The target is an InsO family transposase protein from Thermomonosporaceae, or possibly one domain of it.

Target sequence: MRAELVQGQGVAVSRKTVAVLMQRAGLAGLPLRRRAKRVPAAATVTDLVKRDFHRDGPNQLWVTDITEHPTREGKLYCCVVLDAYSRRVVGWAIDSRQRADLATSALGMAIDSRGTAGQIPDTIIHADHGTQFTSWTFTERARRAGLLPSLGTVGDPYDNAVAESFWARMQTELLDRQRWRTRVELANAIFEYIEGFYNRRRRHSALDYMSPIQFESTHPLNLIS

Starting minibinder: MKEKIEKIIEKLIKELQKHFPDYPEVIKKLEELFDKFLDSDDPIMKQKAFNALNKIDRLKAENKDDEDFLIKVMQELYFLFSQ

A model of the two together, with the target as the first chain:
Amino acid sequence: MRAELVQGQGVAVSRKTVAVLMQRAGLAGLPLRRRAKRVPAAATVTDLVKRDFHRDGPNQLWVTDITEHPTREGKLYCCVVLDAYSRRVVGWAIDSRQRADLATSALGMAIDSRGTAGQIPDTIIHADHGTQFTSWTFTERARRAGLLPSLGTVGDPYDNAVAESFWARMQTELLDRQRWRTRVELANAIFEYIEGFYNRRRRHSALDYMSPIQFESTHPLNLIS
Amino acid sequence: MKEKIEKIIEKLIKELQKHFPDYPEVIKKLEELFDKFLDSDDPIMKQKAFNALNKIDRLKAENKDDEDFLIKVMQELYFLFSQ
């Protein structure tokens, strides 16, 4: 393991790498439970979601995930944190390198936006077993804010359907519509997509044909928060 | 506080133009986002903007000539505007 210092982010070494980097997540940090399985087993935090992403209010369940997309200059990495109730992206981060703090940055944004004094207790933060989501940096940030960690079941292809749905929409509505020359060009387009279109104007049938922000405004936070 | 924030923003924009001359339209968008913030009278927004500018200044020390710095500035401003 080796929370090696967030080293997974190319501490100067481009690990070429790759699959090994992603696999270190299972060894990082907090006491994890092991499961017998068909691939190298990793002890894991309990899956608190088990494919049931329905919630009846904001800030009950957040899901997070990372994707990558090419440009002519190289890949760009994007992490989002989504509120499962409203489908709103409440945190995001973009980086040209798969740095260990990419997910932590997105999580910090979500906590700053939705929490009070750095705290949002009892909100579930659900992720896959990726290196970034089991790192010391990420898990410590979540723990300090009072979040309840949830990692999906290893080997379950439907482990984070909410995030997969978001990525599929962004892929079709933005990423596939052109070839991207530079990382800055793509980053700007992703920021505009998330904040300028998706959160504010993109209507969802599951939200009574409202955008995520409209849905939260029409169904305001209740006393639970 | 408003006049001080305006000067910090003007200095930041000039530095971005100098170091990233290939991205004038991105920098123009950043100026537009700053203008929307400066039109706000909300003191909480002003404090959030000041905090964001301080974070950007710390990031500059790490990444001044790196495109990641421009990306992180965009990230901070879109977040500020999202609130």
């Amino acid at each position: 393991m080796r929370a090696e210092l967030v080293q997974g982010q190319g501490v100067a070494v481009s690990r070429k790498t790759v699959a090994v980097l992603m696999q270190r997540a299972g060894l990082a940090g907090l006491p994890l439970r092991r499961r017998a399985k068909r691939v190298p087993a990793a002890a894991t935090v309990t899956d608190l979601v088990k494919r049931d992403f329905h919630r009846d209010g904001p800030n009950q369940l957040w899901v997070t995930d990372i994707t990558e997309h090419p440009t002519r200059e190289g890949k760009l990495y994007c992490c989002v944190v989504l509120d499962a109730y409203s489908r709103r992206v409440v945190g995001w981060a973009i980086d040209s390198r798969q740095r260990a703090d990419l997910a932590t940055s997105a999580l910090g944004m979500a906590i700053d936006s939705r929490g009070t004094a750095g705290q949002i207790p009892d909100t579930i933060i659900h992720a896959d077993h990726g290196t970034q989501f089991t790192s010391w940096t990420f898990t410590e940030r979540a723990r300090r804010a009072g979040l309840l960690p949830s990692l999906g079941t290893v080997g379950d292809p439907y482990d984070n359907a909410v995030a997969e749905s978001f990525w599929a929409r962004m892929q079709t509505e933005l990423l596939d519509r052109q070839r991207w020359r530079t990382r800055v060009e793509l980053a700007n387009a992703i920021f505009e997509y998330i904040e300028g279109f998706y959160n504010r104007r993109r209507r969802h049938s599951a939200l009574d044909y409202m955008s995520p922000i409209q849905f939260e405004s029409t169904h305001p936070l209740n006393l639970i928060s | 506080m408003k006049e001080k924030i305006e000067k910090i923003i003007e200095k930041l924009i000039k530095e971005l133009q100098k170091h990233f001359p290939d991205y004038p339209e991105v920098i123009k968008k950043l100026e537009e986002l700053f203008d929307k913030f400066l039109d706000s009278d909300d003191p909480i927004m002003k404090q959030k903007a000041f905090n964001a500018l301080n974070k950007i200044d710390r990031l500059k020390a790490e990444n001044k000539d790196d495109e990641d710095f421009l990306i992180k500035v965009m990230q901070e401003l879109y977040f500020l505007f999202s609130q």

The site spanned strands and helices, with a hydrophobic patch around target Ile94, Val184 and Phe191 bordered by charged residues, including Asp95, Glu192 and Glu195. The binder met it mainly through its fourth helix. Residues numbered above 83 belong to the target, and lower numbers belong to the binder unless stated otherwise.

All structures and binding effects here were computed, not measured. Each variant was compared with its parent, the best design up to that point, and only improvements were carried forward.

Leu70→Lys + Ser82→Glu: predicted binding deteriorated sharply versus the parent. Leu70 had rested against Val184, and Ser82 against Glu195. The variant could not be placed reliably, but a charge beside a valine and an acid beside another acid were both plausible liabilities.

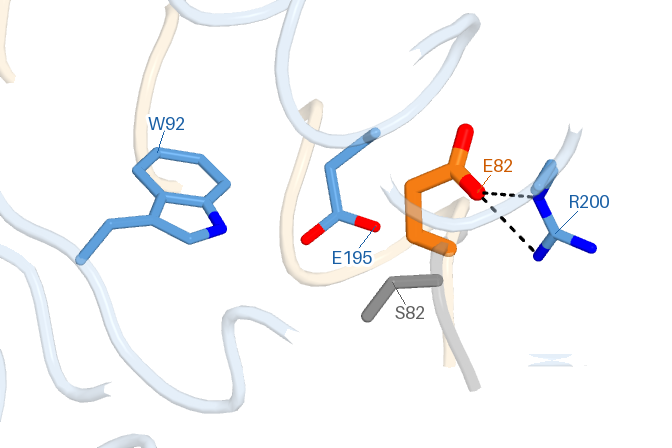
Ser82→Glu near target Trp92, Glu195 and Arg200, with the old side chain gray, the new one orange and target residues blue. Here and below, any dashes link polar atoms that lie close in one sampled model; some don't hold up in repeat predictions, and the text doesn't count them.

Model output for Met74→Gln + Tyr78→Gln showed greatly impaired binding. Both original residues had covered Phe191, and Tyr78 had hydrogen-bonded to Asn188 and Glu192. No dependable pose emerged, though two polar amides probably made poor partners for an aromatic ring.

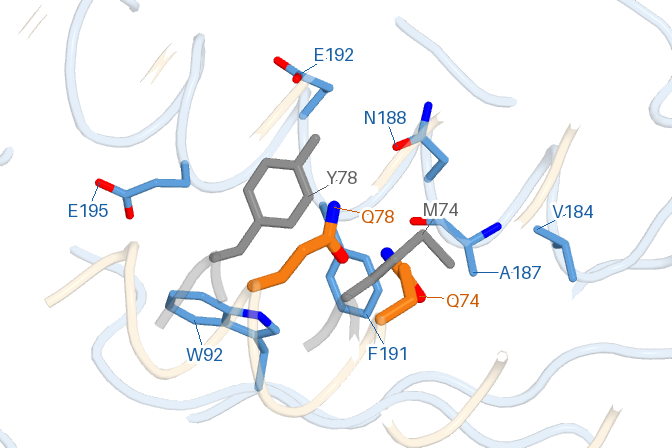
Met74→Gln + Tyr78→Gln, laid onto the parent's pose, near target Asn188, Phe191 and Glu192.

Predicted binding after Asp68→Met + Phe81→Arg was much stronger, and this variant became the parent. Asp68 had bonded to Ser96 and Arg97 but sat near the like-charged Asp95, whereas methionine simply lay against Asp95 and Ser96. Arg81 kept the backbone hydrogen bond to Arg200 and, despite that positive neighbor, added salt bridges to Glu192 and Glu195. Better charge matching at either position could explain the gain.

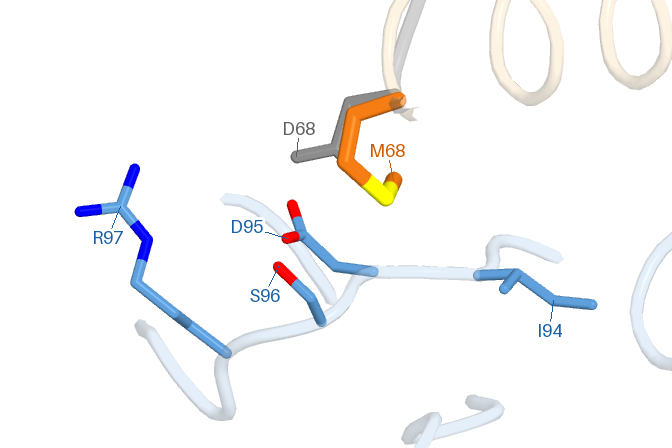
Asp68→Met beside target Asp95, Ser96 and Arg97.

The computed effect of Phe79→His + Gln83→His on binding was a reduction. His79 kept Met109 and reached the Trp92 backbone but left Asp112 and Ser113, while the terminal His83 lacked glutamine's hydrogen bond to Ser113. The new contact apparently did not repay those losses.

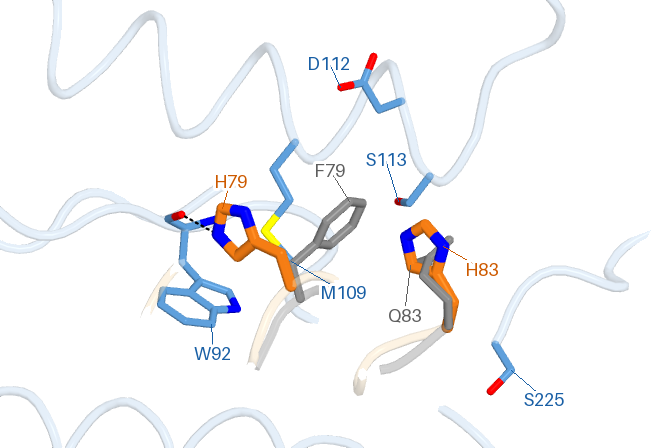
Phe79→His + Gln83→His near target Trp92, Met109, Asp112 and Ser113.

The expected effect of Lys48→Phe + Ser82→Ala was weaker binding. Position 48, in the third helix, had no stable target contact before or after. Ala82 touched Trp92 and Glu195, but its backbone hydrogen bond to Glu195 disappeared, as did the bond from Gln83 to Ser113. Neither mutation could be blamed alone.

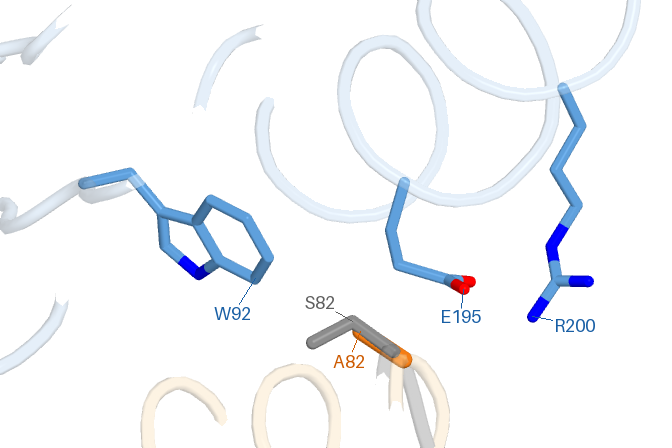
Ser82→Ala near target Trp92, Glu195 and Arg200.

With Ile71→Leu + Arg81→Ile, recognition of the target was predicted to deteriorate severely. Ile71 had nestled among Ile94, Arg183, Val184, Ala187 and Phe191. Leucine, equal in size but differently branched, reached only Val184, which suggested that shape mattered here. Ile81 also gave up both of arginine's salt bridges.

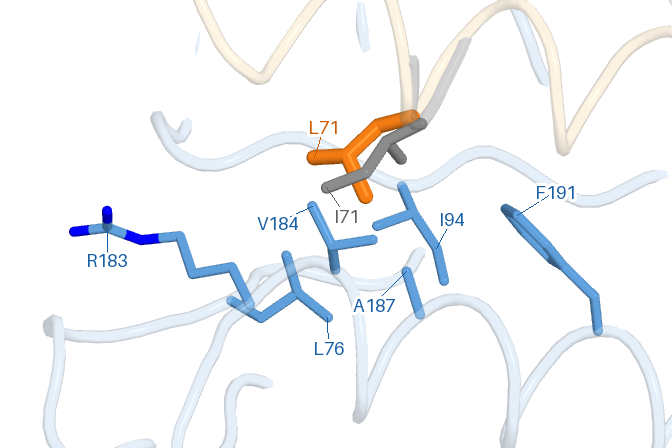
Ile71→Leu among target Ile94, Arg183, Val184, Ala187 and Phe191.

Leu70→Ile + Gln75→Trp: modelled binding fell far below the parent's. Position 70 still touched Val184. Tryptophan spread over more surface and bonded to the Trp92 backbone, but sacrificed glutamine's hydrogen bonds to Ser105 and the Ile94 backbone. Broader contact may have been worth less than that polar fit.

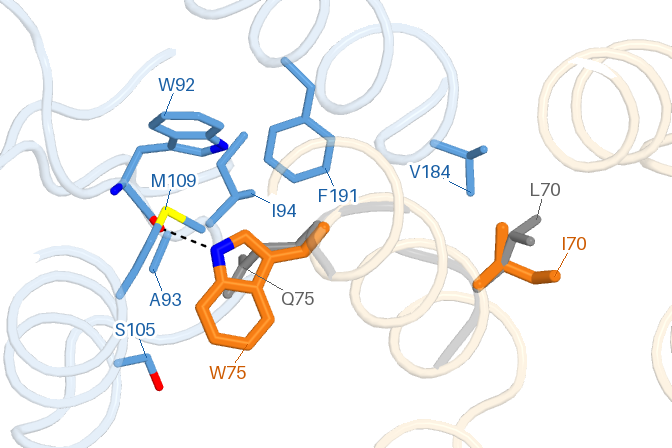
Leu70→Ile + Gln75→Trp with target Trp92, Ile94, Ser105 and Val184.

For Leu59→Ala + Ser82→Ala, the model indicated improved binding, and both mutations were carried forward. Position 59, in the third helix, made no lasting target contact, and Ala82 stayed against Glu195 without the backbone hydrogen bond. Elsewhere, Glu67 gained a salt bridge to Arg183 and Met74 reached Val184. Both gains had also appeared in the earlier, unsuccessful Ala82 variant, so they did not explain the improvement.

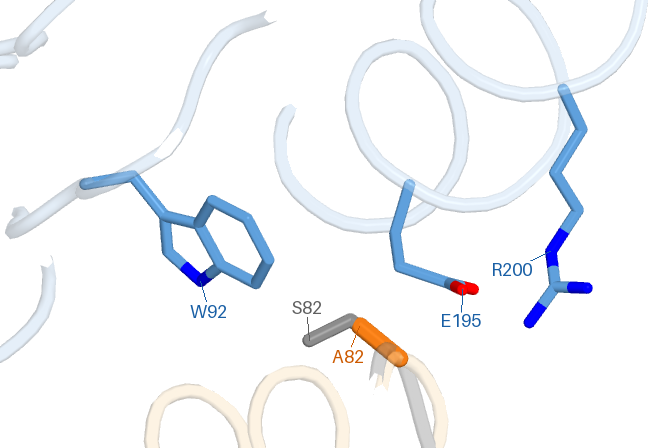
Ser82→Ala beside target Glu195, with Trp92 and Arg200.

Computed binding after Met74→Leu + Gln75→Glu was much weaker. Leu74 kept Phe191 but lost Val184 and Asn188. Glu75 held the Ile94 backbone but not Ser105, and the salt bridge from Lys72 to Asp95 vanished. Shorter reach at 74 and a new charge at 75 may both have hurt.

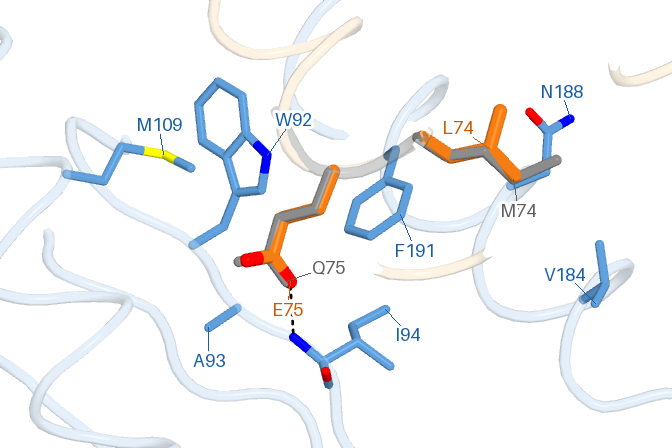
Met74→Leu + Gln75→Glu near target Ile94, Val184, Asn188 and Phe191.

Judged against the parent, Phe20→Glu + Glu67→Ala reduced predicted binding. Loop position 20 had no persistent target contact in either form. Alanine removed a like-charge pairing with target Glu73 but also the salt bridge to Arg183, possibly an unfavorable trade.

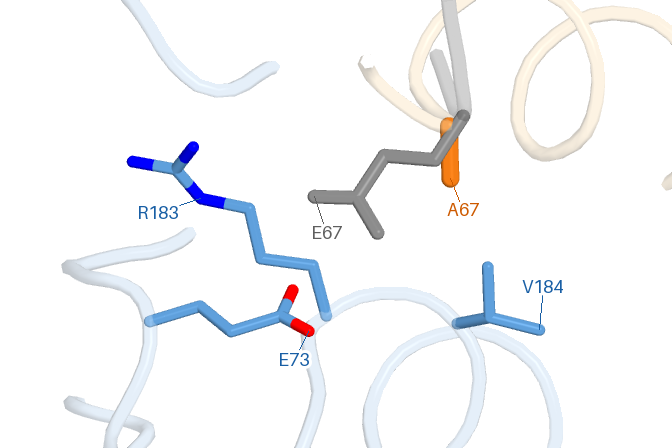
Glu67→Ala near target Glu73, Arg183 and Val184.

Tyr78→Leu + Arg81→Gln was expected to make binding far weaker. Leu78 retained only Phe191, losing tyrosine's contact with Trp92 and its hydrogen bonds to Asn188 and Glu192. Gln81 found no steady partner. Together they abandoned the bonds to the target's acidic pair, a likely cause of the decline.

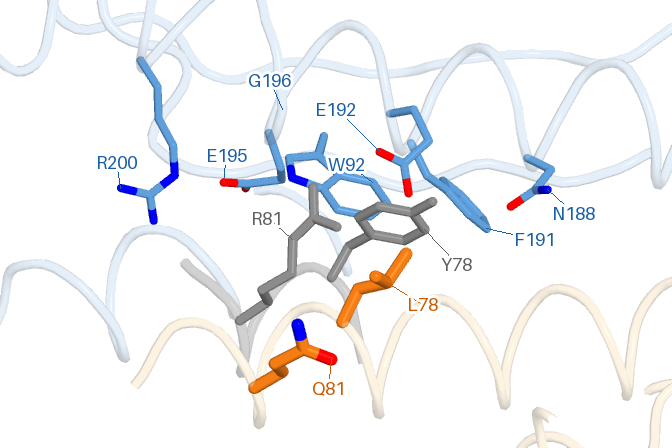
Tyr78→Leu + Arg81→Gln near target Asn188, Phe191, Glu192 and Glu195.

With Leu70→Glu + Phe79→Met, modelled recognition of the target deteriorated. Glu70 still lay against Val184, putting a charge on a nonpolar surface. Met79 kept Met109 and Ser113 while exchanging Asp112 for Trp92, and Tyr78 lost its bond to Asn188. Any of these could have contributed.

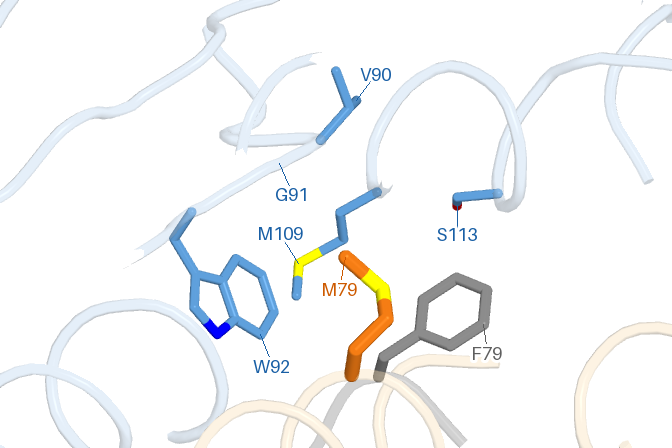
Phe79→Met, with the parent laid onto the new pose, near target Trp92, Met109 and Ser113.

Gln75→Ile + Phe79→Tyr: predicted binding dropped steeply versus the parent. Isoleucine's side chain could not hydrogen-bond to Ile94 or Ser105, and Tyr79 retained only Met109. Ile71 also lost Phe191, and Arg81 its bridge to Glu195, suggesting a disturbance along the helix.

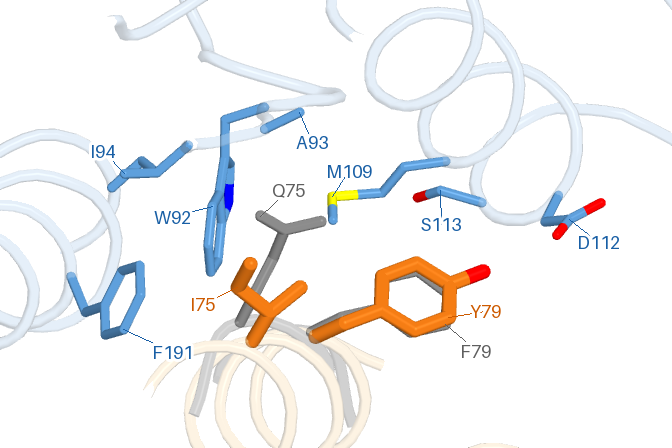
Gln75→Ile + Phe79→Tyr near target Trp92, Ile94, Met109 and Phe191.

Model output for Met68→Asp + Arg81→Met showed heavily impaired binding. Asp68 recovered its bonds to Ser96 and Arg97, along with its closeness to Asp95. Met81 kept the backbone bond to Arg200 but formed no salt bridges. This supported the charge-matching interpretation, again without separating the two positions.

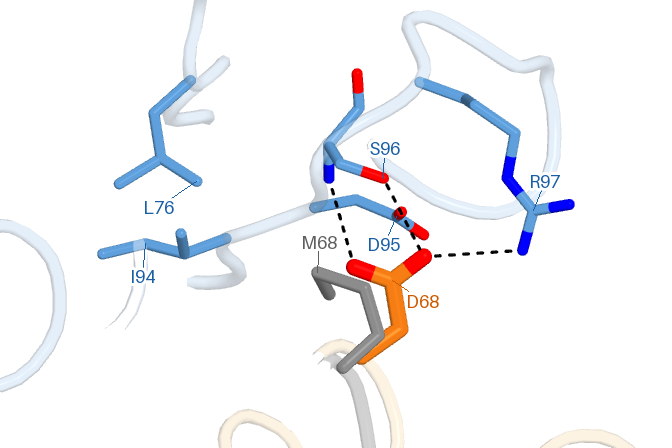
Met68→Asp beside target Asp95, Ser96 and Arg97.

Binding after Lys72→Arg + Arg81→His was predicted to be much weaker. Lys72 had bonded to Asp95 and the Ile94 backbone. Arginine, despite carrying the same charge, lost both and sat near the positive Arg99. His81, shorter than arginine and usually neutral, bridged to neither glutamate.

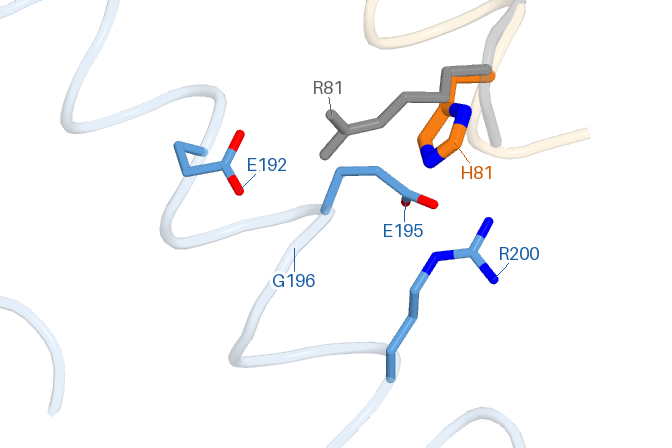
Arg81→His near target Glu192, Glu195 and Arg200.

The modelled effect of Lys55→Leu + Leu70→Val on binding was a large reduction. Lys55 had reached from the third helix to form a salt bridge with Asp112, which leucine could not do. Val70 still met Val184, but the binder shifted on the target, perhaps from losing that tether or from the smaller side chain at 70.

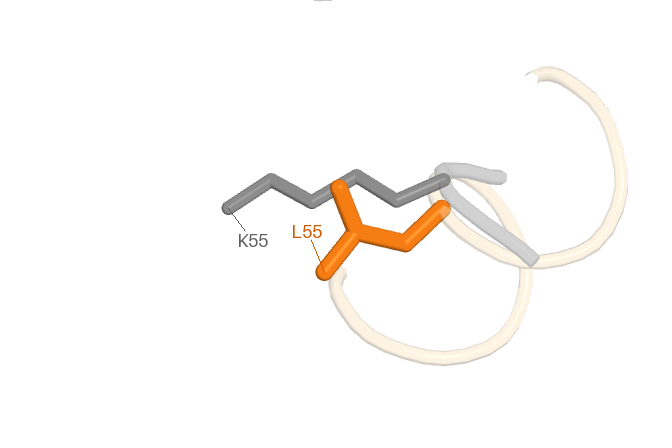
Lys55→Leu, with the parent laid onto the new pose and no target residue near enough to draw.

The expected result of Phe20→Glu + Glu67→Gln was far weaker binding. Glu20 again had no stable partner, while Gln67 lost Arg183 and only grazed Val184. Tyr23 and Met74 also left Val184. The contacts at 67 did not explain why glutamine fared worse than alanine had, and Glu20 may have cost something in both variants.

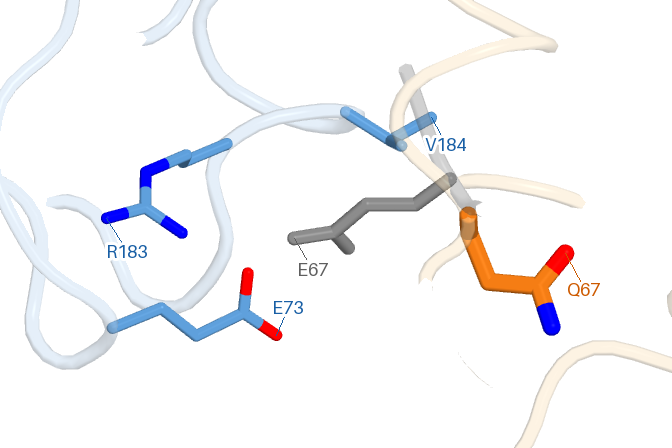
Glu67→Gln near target Glu73, Arg183 and Val184.

With Tyr23→Glu + Arg81→Phe, recognition of the target was predicted to deteriorate greatly. Glu23, in a loop, kept Val184 and added a hydrogen bond to Thr182, but Phe81 retained only the backbone bond to Arg200. The missing salt bridges, including that from Lys72 to Asp95, and looser packing around Ile71 probably outweighed the gains.

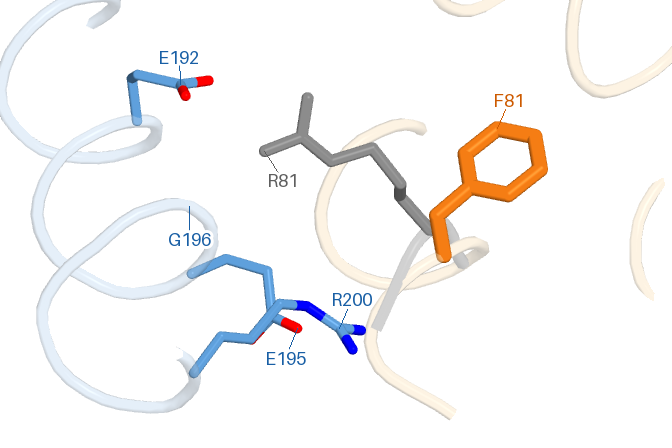
Arg81→Phe near target Glu192, Glu195 and Arg200.

The best design carried Leu59→Ala + Asp68→Met + Phe81→Arg + Ser82→Ala. It was predicted to bind far better than the starting minibinder, with a confidently modelled interface.

Final sequence: MKEKIEKIIEKLIKELQKHFPDYPEVIKKLEELFDKFLDSDDPIMKQKAFNALNKIDRAKAENKDDEMFLIKVMQELYFLRAQ

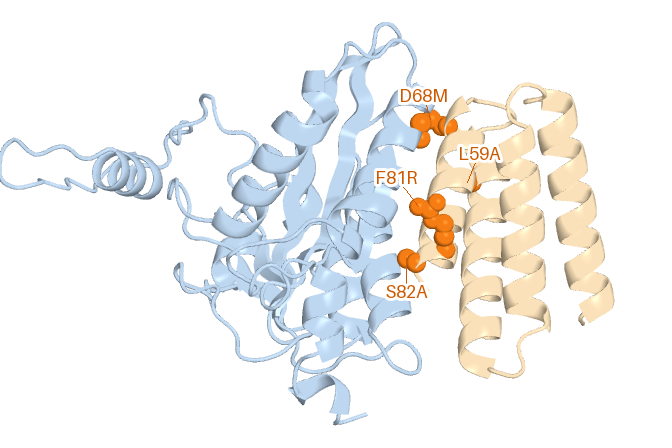
The final complex, with the target pale blue, the binder pale orange and side chains that differ from the start as orange spheres.

The predictions favored a helix that covered target Phe191 and its neighbors with closely fitting side chains: branched Ile71, flexible Met74 and aromatic, hydrogen-bonding Tyr78. Nonpolar Leu70 and Phe79 extended that surface to Val184 and Met109, while a neutral amide at 75 bonded to Ile94 and Ser105. Around this core they favored complementary charges, with Arg81 facing Glu192 and Glu195, Lys72 facing Asp95, Lys55 facing Asp112 and Glu67 facing Arg183, plus an uncharged methionine at 68.

They disfavored variants that put acids at 68, 70, 75 or 82, replaced Arg81, or traded the amide at 75 for hydrophobic bulk. Even conservative swaps at 71, 72 and 74 came with lost contacts. Because mutations always came in pairs, these preferences remained inferences, the most consistent being a long, positive side chain at 81.